Working an antibody Fv against a bacterial response regulatory domain

The target is a response regulatory domain-containing protein from Chloroflexota, and the binder is an antibody Fv, a heavy-chain variable domain paired with a light-chain one. Domains of this family typically act as switches in bacterial signalling. The structures and the rankings here are all computed predictions; none of them has been measured in a laboratory.

Target sequence: MSQPYAIVIEDDPQLSLIYITALQQAGFDAALDVNGDQYMTLLSAAEPDLVILDLHLPYADSGGVFDAIRAAAPKATIVVVTADFVKAKLFEGQADHVLIKPVSTGRLIRIAKAARGLE

Starting design, heavy chain then light chain: VH: QVQLQQPGADLVRPGVSVKLSCKASGYDFTRYSLNWVKQRPGQGLEWIGMIIIRKDDVRLSQKFKDKATLTVDKSSSTAYMQLSSPTSEDSAVYYCAREQLGPGGQTYWGQGTLVTVSA VL: DIVLTQSPASLTVSLGQRATISCRASKSVSEGFSPISEWYQQKPGQPPKLLIYRASNLASGIPARFSGSGSRTDFTLTINPVEADDVATYYCQQIDEFGSTFGGGTKLEIK

Backbone model:
């Protein structure tokens, strides 16, 4: 009944717009945390269905952010995004999806729909 | 549709604890935190506290730590706030509210319960 | 607890003019942490109605003459132009993972 909810943690305004637009096309409400400093408040208010976490966070430890998200939202689909192949390798097996930039809008929409149980 | 149902009024004698209810429907009750807000006649809004239902985690403002107790019954999707040792200062309207920080831009408030503490 | 100082406490404007309402937090959030700011309108006998969420986003069904701006400890609500339906009390709010605080309110009247 409730609209699906996503959190996007991404500091690049062009990338965040791309991710939010894809999530909206998949029917999600999406909240943006530009600086990696509001996600704990967003998680306290509601459990998201999906989180997009860009590993490039100028003011936050992305591993610490990932651990906090997993603990606070154990049912959420966590999509990790990075341009760094070494970091991508570190999150394989932990995140539900690990995507290398640039990320296809079509692929994001498919992941988001699958997280809703639509495919 | 999301609804938070509260009784319209409760007449309370001084010193006799009262338990206010907030029945939620139309959404997954455990997914969102629930807030309680006090408003005395002709005065402003005061945040009492919230419960992060999926974690059974209660946060209270300092002013209400010894006055209010927040609980939930997950099986009936009902939140409760108990006021201990009521005085005339506790005469107010008490709202329950589900805040949503997502891009949908909607919050859901109960109609409020008017508590009157007779002298 | 954070104290939000909302100013002015009451405001009288002419129809068609701009109204500006300010909030200031008593404590800044620590570096690297930012609370979420919201604005509410309340008319007598009704629960509060969301106007602005997450600092500057217009809530569903709210006209574009309402806008929010500012960051961290200082943020504002602007109503431009003011219309007769805007007679109400306005509240700011800050939310973090530990709780919430409301400002003291601003009563808007039209002369």

Antibody residues are numbered sequentially along each chain, not by an antibody numbering scheme. In the starting model, the heavy chain covers target residues from Leu42 to Asp49 and reaches the strand residues Asp29 and Ala30. Heavy-chain Arg31 pairs backbone to backbone with target Glu47, and its side chain bonds to the Glu47 backbone and forms a salt bridge with target Asp49. Heavy-chain Ser33 pairs with target Ala45, and heavy-chain Arg54 bonds to the backbone of target Leu43 and Ala72 while lying against Glu47. In the third heavy-chain loop, Gln100 bonds to target Asp29, and Leu101 and Pro103 supply greasy contacts. The light chain sits over target residues 37 to 42: Phe33 and Ser34 meet Asp37, Ile36 rests on Gln38, Thr41 and Leu42, and Glu97 lies against Met40. Each round below mutates the running best, meaning the best-ranked design so far.

The first round combines heavy-chain R31M with light-chain I36Y. The pair ranks far lower than the starting design, which remains the running best. The model can no longer place either new residue with confidence, so there are no new contacts to read. One plausible reason is that methionine has no charge to offer target Asp49, where Arg31 had a salt bridge. The tyrosine may also contribute, and this round cannot separate the two.

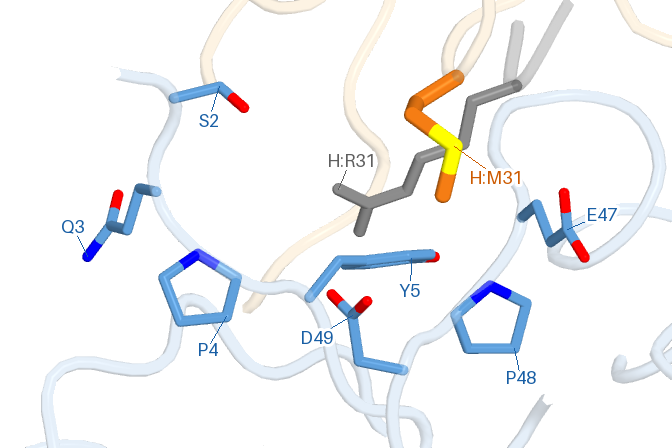
Heavy-chain R31M, with the old side chain in gray, the new one in orange and target residues, including Glu47 and Asp49, in blue. Here and below, any dashes link polar atoms that lie close in one sampled model; the description keeps to bonds found in a majority of the models.

The next round joins heavy-chain R31N to heavy-chain G102Y. The calculation strongly disfavors the pair, and the starting design stays in place. Again the interface is not confidently modelled. Asparagine is polar but uncharged, so it too gives up the salt bridge to target Asp49, which may be part of the trouble. Position 102 had only a marginal contact with target Tyr5 and Ala31, and a large tyrosine there could also be at fault.

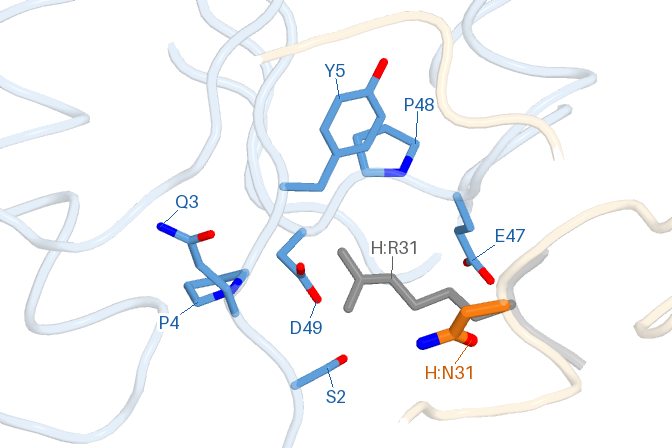
Heavy-chain R31N beside target residues including Gln3, Glu47 and Asp49.

Heavy-chain R54Y is tested alone. It is predicted to be beneficial and becomes the running best. The arginine bonded to the backbone of target Leu43 and Ala72 and lay against Glu47. The tyrosine keeps the Leu43 bond, gives up the one to Ala72, and packs on Ala46 as well as Glu47. The gain probably reflects an aromatic ring that covers this surface well while its hydroxyl still allows a hydrogen bond.

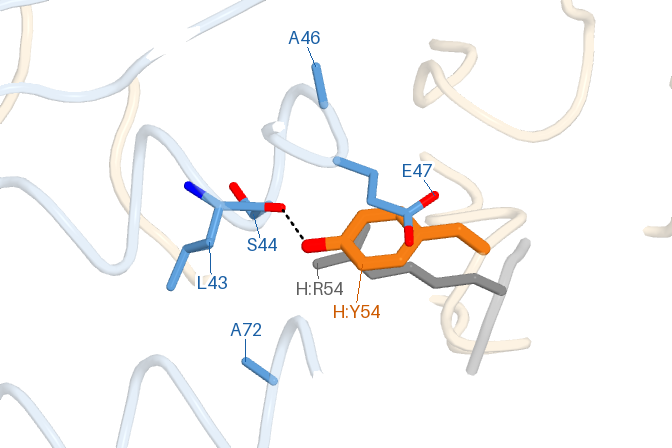
Heavy-chain R54Y beside target Leu43, Ser44, Ala46, Glu47 and Ala72.

Heavy-chain R31K and light-chain I36L come together next. The pair is predicted to be neutral, and the design with heavy-chain Tyr54 is retained. Lysine keeps the backbone pairing with target Glu47 and the salt bridge to Asp49, though it loses the arginine's other interactions with Glu47. Leucine rests on target Gln38 and Thr41 just as isoleucine did. Both swaps preserve the character of the side chain, positive in one case and greasy in the other, which may be why little changes.

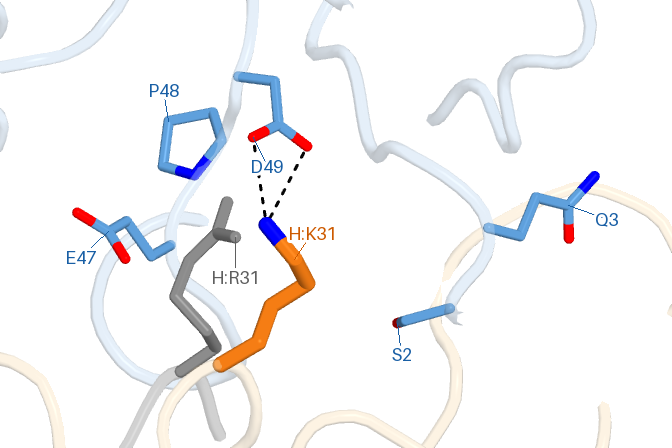
Heavy-chain R31K beside target Ser2, Gln3, Glu47, Pro48 and Asp49.

Light-chain I95F is a single mutation. Its rank is about level with the running best, which does not change. Isoleucine packed on target Thr41, whereas the phenylalanine makes only marginal contact there, and light-chain Glu97 loses its packing on Met40. Elsewhere, light-chain Ser34 and Arg72 pick up polar contacts with target Asp37. These gains may offset the losses.

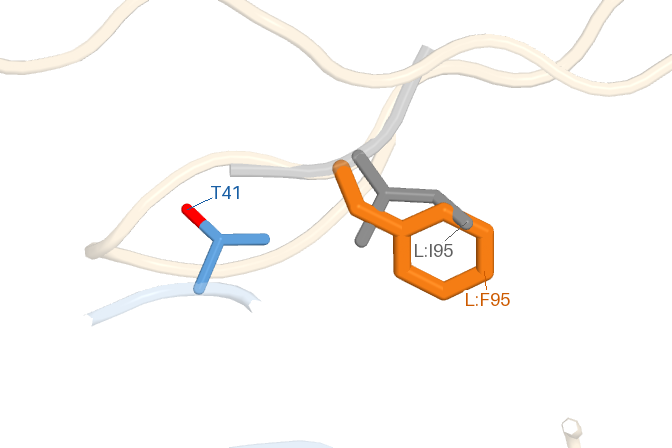
Light-chain I95F beside target Thr41.

Heavy-chain Y54L returns to the position that changed earlier. This mutation alone ranks far lower, so Tyr54 stays. Leucine loses the hydrogen bond to the backbone of target Leu43 and the packing on Ala46, keeping only slight contact with Glu47, Ala72 and Pro74. Its side chain cannot hydrogen bond at all, unlike tyrosine or the original arginine, and that is the likely weakness.

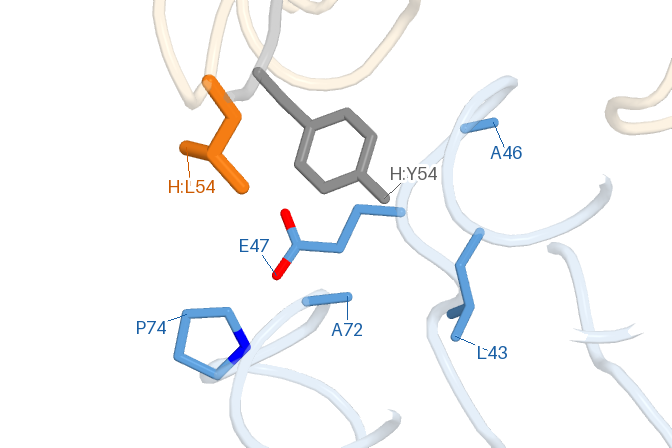
Heavy-chain Y54L beside target Leu43, Ala46, Glu47, Ala72 and Pro74.

Light-chain I36N and I95N are made together. The modelled interface deteriorates, and the running best is kept. Ile36 had packed on target Gln38 and Thr41, and Ile95 on Thr41; both asparagines are left with marginal contact. The backbone pairing between light-chain Ser34 and target Asp37 also disappears. Small polar side chains probably cover this patch less well than greasy ones, although the round does not show which position matters more.

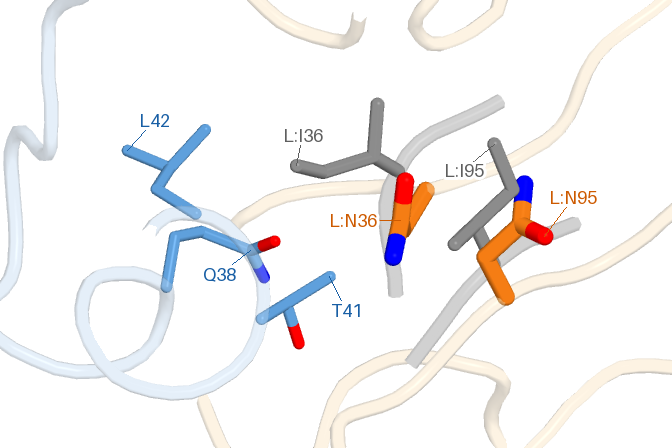
Light-chain I36N and I95N beside target Gln38, Thr41 and Leu42.

Light-chain G32R adds a long, charged side chain where there was none. The calculation sees no real difference, and the mutation is not carried forward. Both glycine and arginine only graze target Asp37. An arginine that finds no firm partner would be expected to matter little.

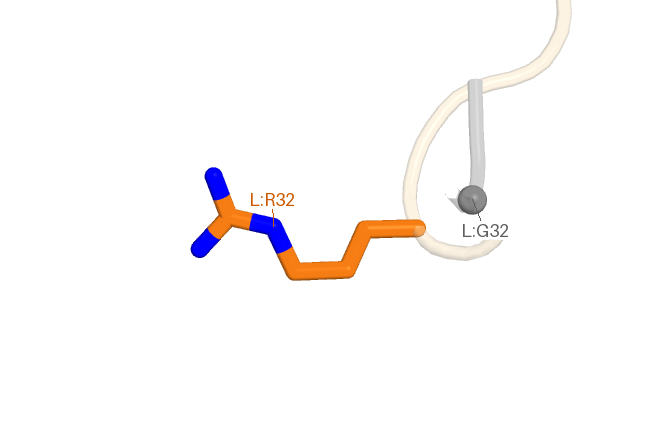
Light-chain G32R, with no target residue close enough to be drawn.

Heavy-chain R31K reappears, this time with light-chain E97P. The pair ranks higher and becomes the running best. Lys31 keeps the backbone pairing with target Glu47, the side-chain bond to its backbone and the salt bridge to Asp49. Pro97 gives up the backbone hydrogen bond to target Thr41 but packs on both Met40 and Thr41. Removing a negative charge from a spot beside greasy Met40 may help, but the two mutations are not tested apart here.

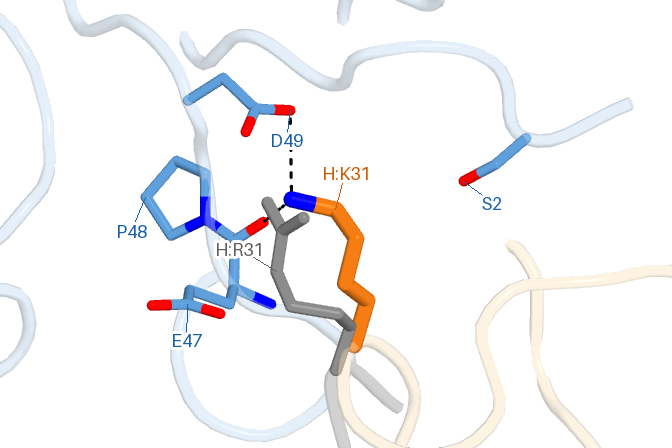
Heavy-chain R31K beside target Ser2, Glu47, Pro48 and Asp49.

Two heavy-chain glycines are replaced at once, by G102S and G105Q. The modelled interface improves, and this design takes over as the running best. Ser102 bonds to target Asp29 and packs on Ala31, while Gln105 packs on Tyr5, which Gly105 did not steadily touch. Some contacts are traded away, including the bond from heavy-chain Gln100 to Asp29. Glycine has no side chain to offer, so the gain plausibly comes from filling these places with modest polar groups, though their shares are unknown.

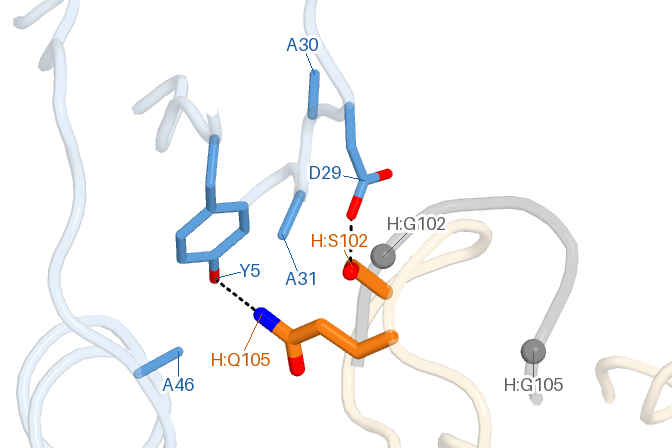
Heavy-chain G102S and G105Q beside target Tyr5, Asp29, Ala30, Ala31 and Ala46.

Heavy-chain Y54F and light-chain F33L form the next pair. The combination ranks lower, and the running best stands. Phe54 still packs well, on target Ser44, Ala45, Ala46 and Glu47, but the bond to the Leu43 backbone is gone. Leu33 keeps Met40 and loses Asp37 and Tyr39. Phenylalanine lacks tyrosine's hydroxyl, a likely part of the cost, but the light-chain change may share the blame.

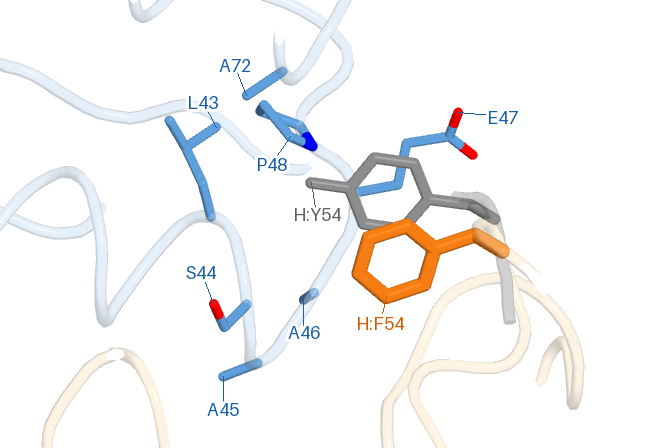
Heavy-chain Y54F beside target residues from Leu43 to Pro48, and Ala72.

Heavy-chain S33I is paired with light-chain D96N. The result is predicted to be strongly deleterious, and neither mutation is kept. Ser33 had bonded to the backbone of target Ser44 and paired with Ala45; in the variant, neither new residue is placed with confidence. Isoleucine is bulkier than serine and cannot replace its side-chain hydrogen bond, which may explain much of the fall. Light-chain Asp96 had only marginal contacts.

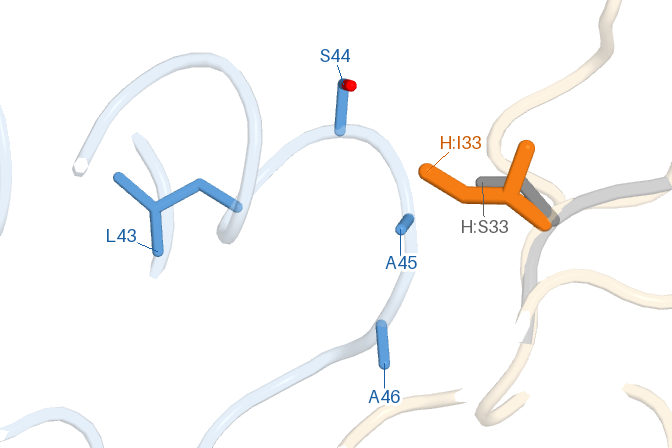
Heavy-chain S33I, laid onto the earlier design's pose, beside target Leu43, Ser44, Ala45 and Ala46.

Light-chain R54Y and I95R are tried together. They are disfavored by the calculation, and the running best holds. Tyr54 keeps the bond to the backbone of target Leu32 but loses the one to Gln38, and Arg95 barely meets Thr41. The shorter reach of tyrosine may account for the lost Gln38 bond. Contacts also vanish on the heavy chain, so the cause remains shared.

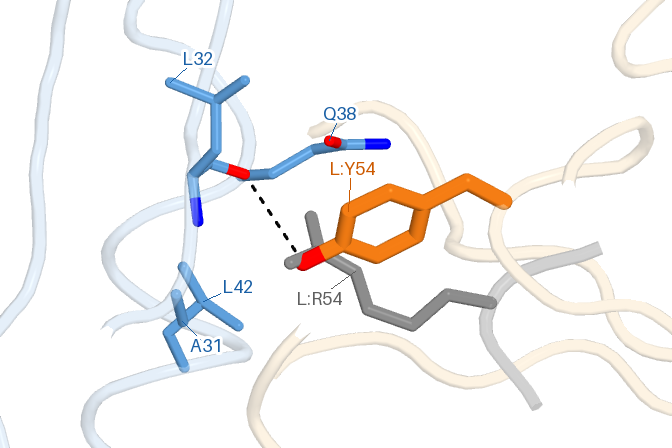
Light-chain R54Y beside target Ala31, Leu32, Gln38 and Leu42.

Light-chain F33Y is a lone mutation. It makes no meaningful difference to the ranking, and Phe33 remains. Both residues pack on target Asp37, Tyr39 and Met40. Keeping the aromatic ring seems to be enough, with the added hydroxyl bringing no new contact.

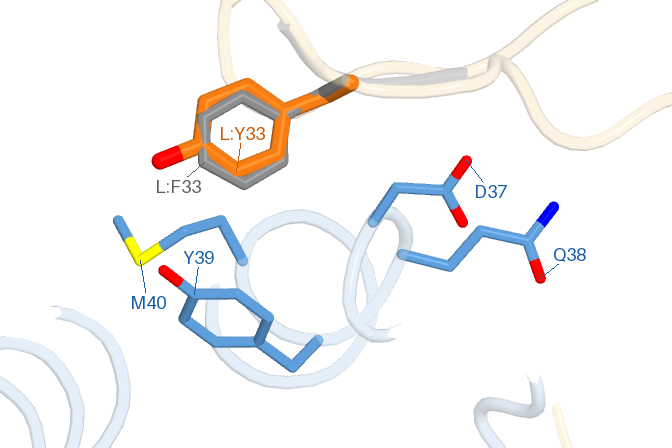
Light-chain F33Y beside target Asp37, Gln38, Tyr39 and Met40.

Heavy-chain K31R restores the original residue, alongside light-chain D96N. The pair ranks lower, so Lys31 and Asp96 stay. Arg31 regains packing and a salt bridge with target Glu47 and keeps the one to Asp49, but loses lysine's bond to the Gln3 backbone. Asn96 contacts the target as marginally as Asp96 did. These contacts do not clearly explain the drop.

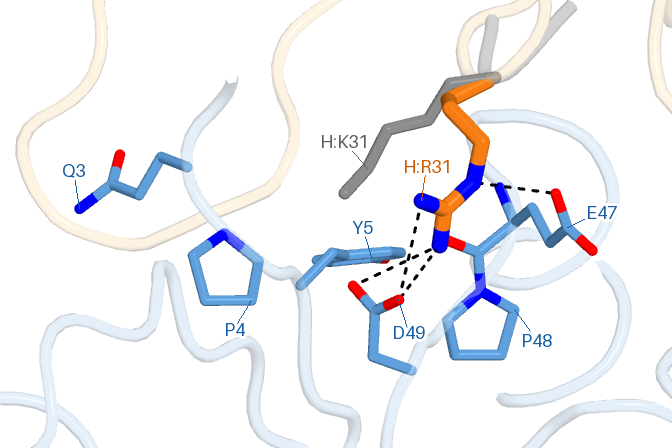
Heavy-chain K31R beside target residues including Gln3, Glu47 and Asp49.

The overall best is therefore the design that gained heavy-chain Ser102 and Gln105. It differs from the start by heavy-chain R31K, R54Y, G102S and G105Q and light-chain E97P, and it ranks far higher, with a confidently predicted interface.

Final design, heavy chain then light chain: VH: QVQLQQPGADLVRPGVSVKLSCKASGYDFTKYSLNWVKQRPGQGLEWIGMIIIYKDDVRLSQKFKDKATLTVDKSSSTAYMQLSSPTSEDSAVYYCAREQLSPGQQTYWGQGTLVTVSA VL: DIVLTQSPASLTVSLGQRATISCRASKSVSEGFSPISEWYQQKPGQPPKLLIYRASNLASGIPARFSGSGSRTDFTLTINPVEADDVATYYCQQIDPFGSTFGGGTKLEIK

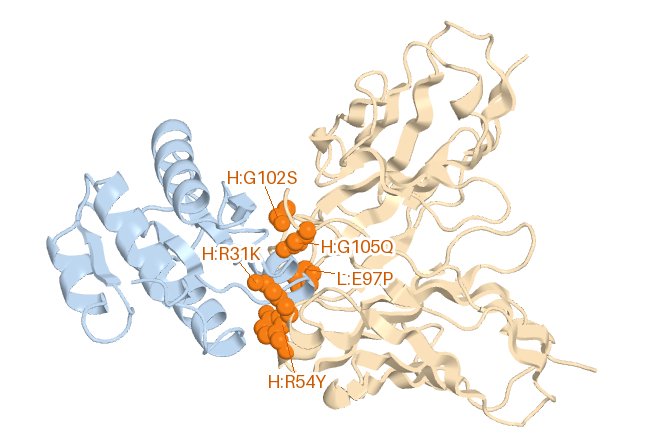
The whole final complex, target in pale blue and binder in pale orange, with the side chains that differ from the start as orange spheres.

What does this target want from a binder? The predictions favor a positive charge at heavy-chain 31, facing Glu47 and Asp49. Lysine and arginine both serve, and the choice between them is unsettled, while methionine and asparagine appear only in pairs that fall far. Heavy-chain 54 favors tyrosine, which combines an aromatic face with a hydrogen bond to the Leu43 backbone. Arginine ranks lower and leucine far lower; phenylalanine also loses ground, though in company. Heavy-chain 33 seems to want a small, polar serine against Ser44 and Ala45, and bulky isoleucine is best avoided, with the caveat that it was tested only in a pair. Serine at heavy-chain 102 and glutamine at 105 are favored together, near Asp29, Ala31 and Tyr5; tyrosine at 102 is a risk, again seen only in a pair.

On the light chain, position 33 favors an aromatic ring, either phenylalanine or tyrosine. Positions 36 and 95 suit greasy side chains near Thr41; asparagine at both is disfavored, and arginine at 95 is suspect. Arginine at 54 looks worth keeping for its bonds to Leu32 and Gln38, and proline at 97 is favored alongside heavy-chain Lys31. Position 32 offers little leverage. In short, the predictions favor positive charge beside the acidic residues, aromatic or greasy cover over the helix, and small polar groups where space is tight.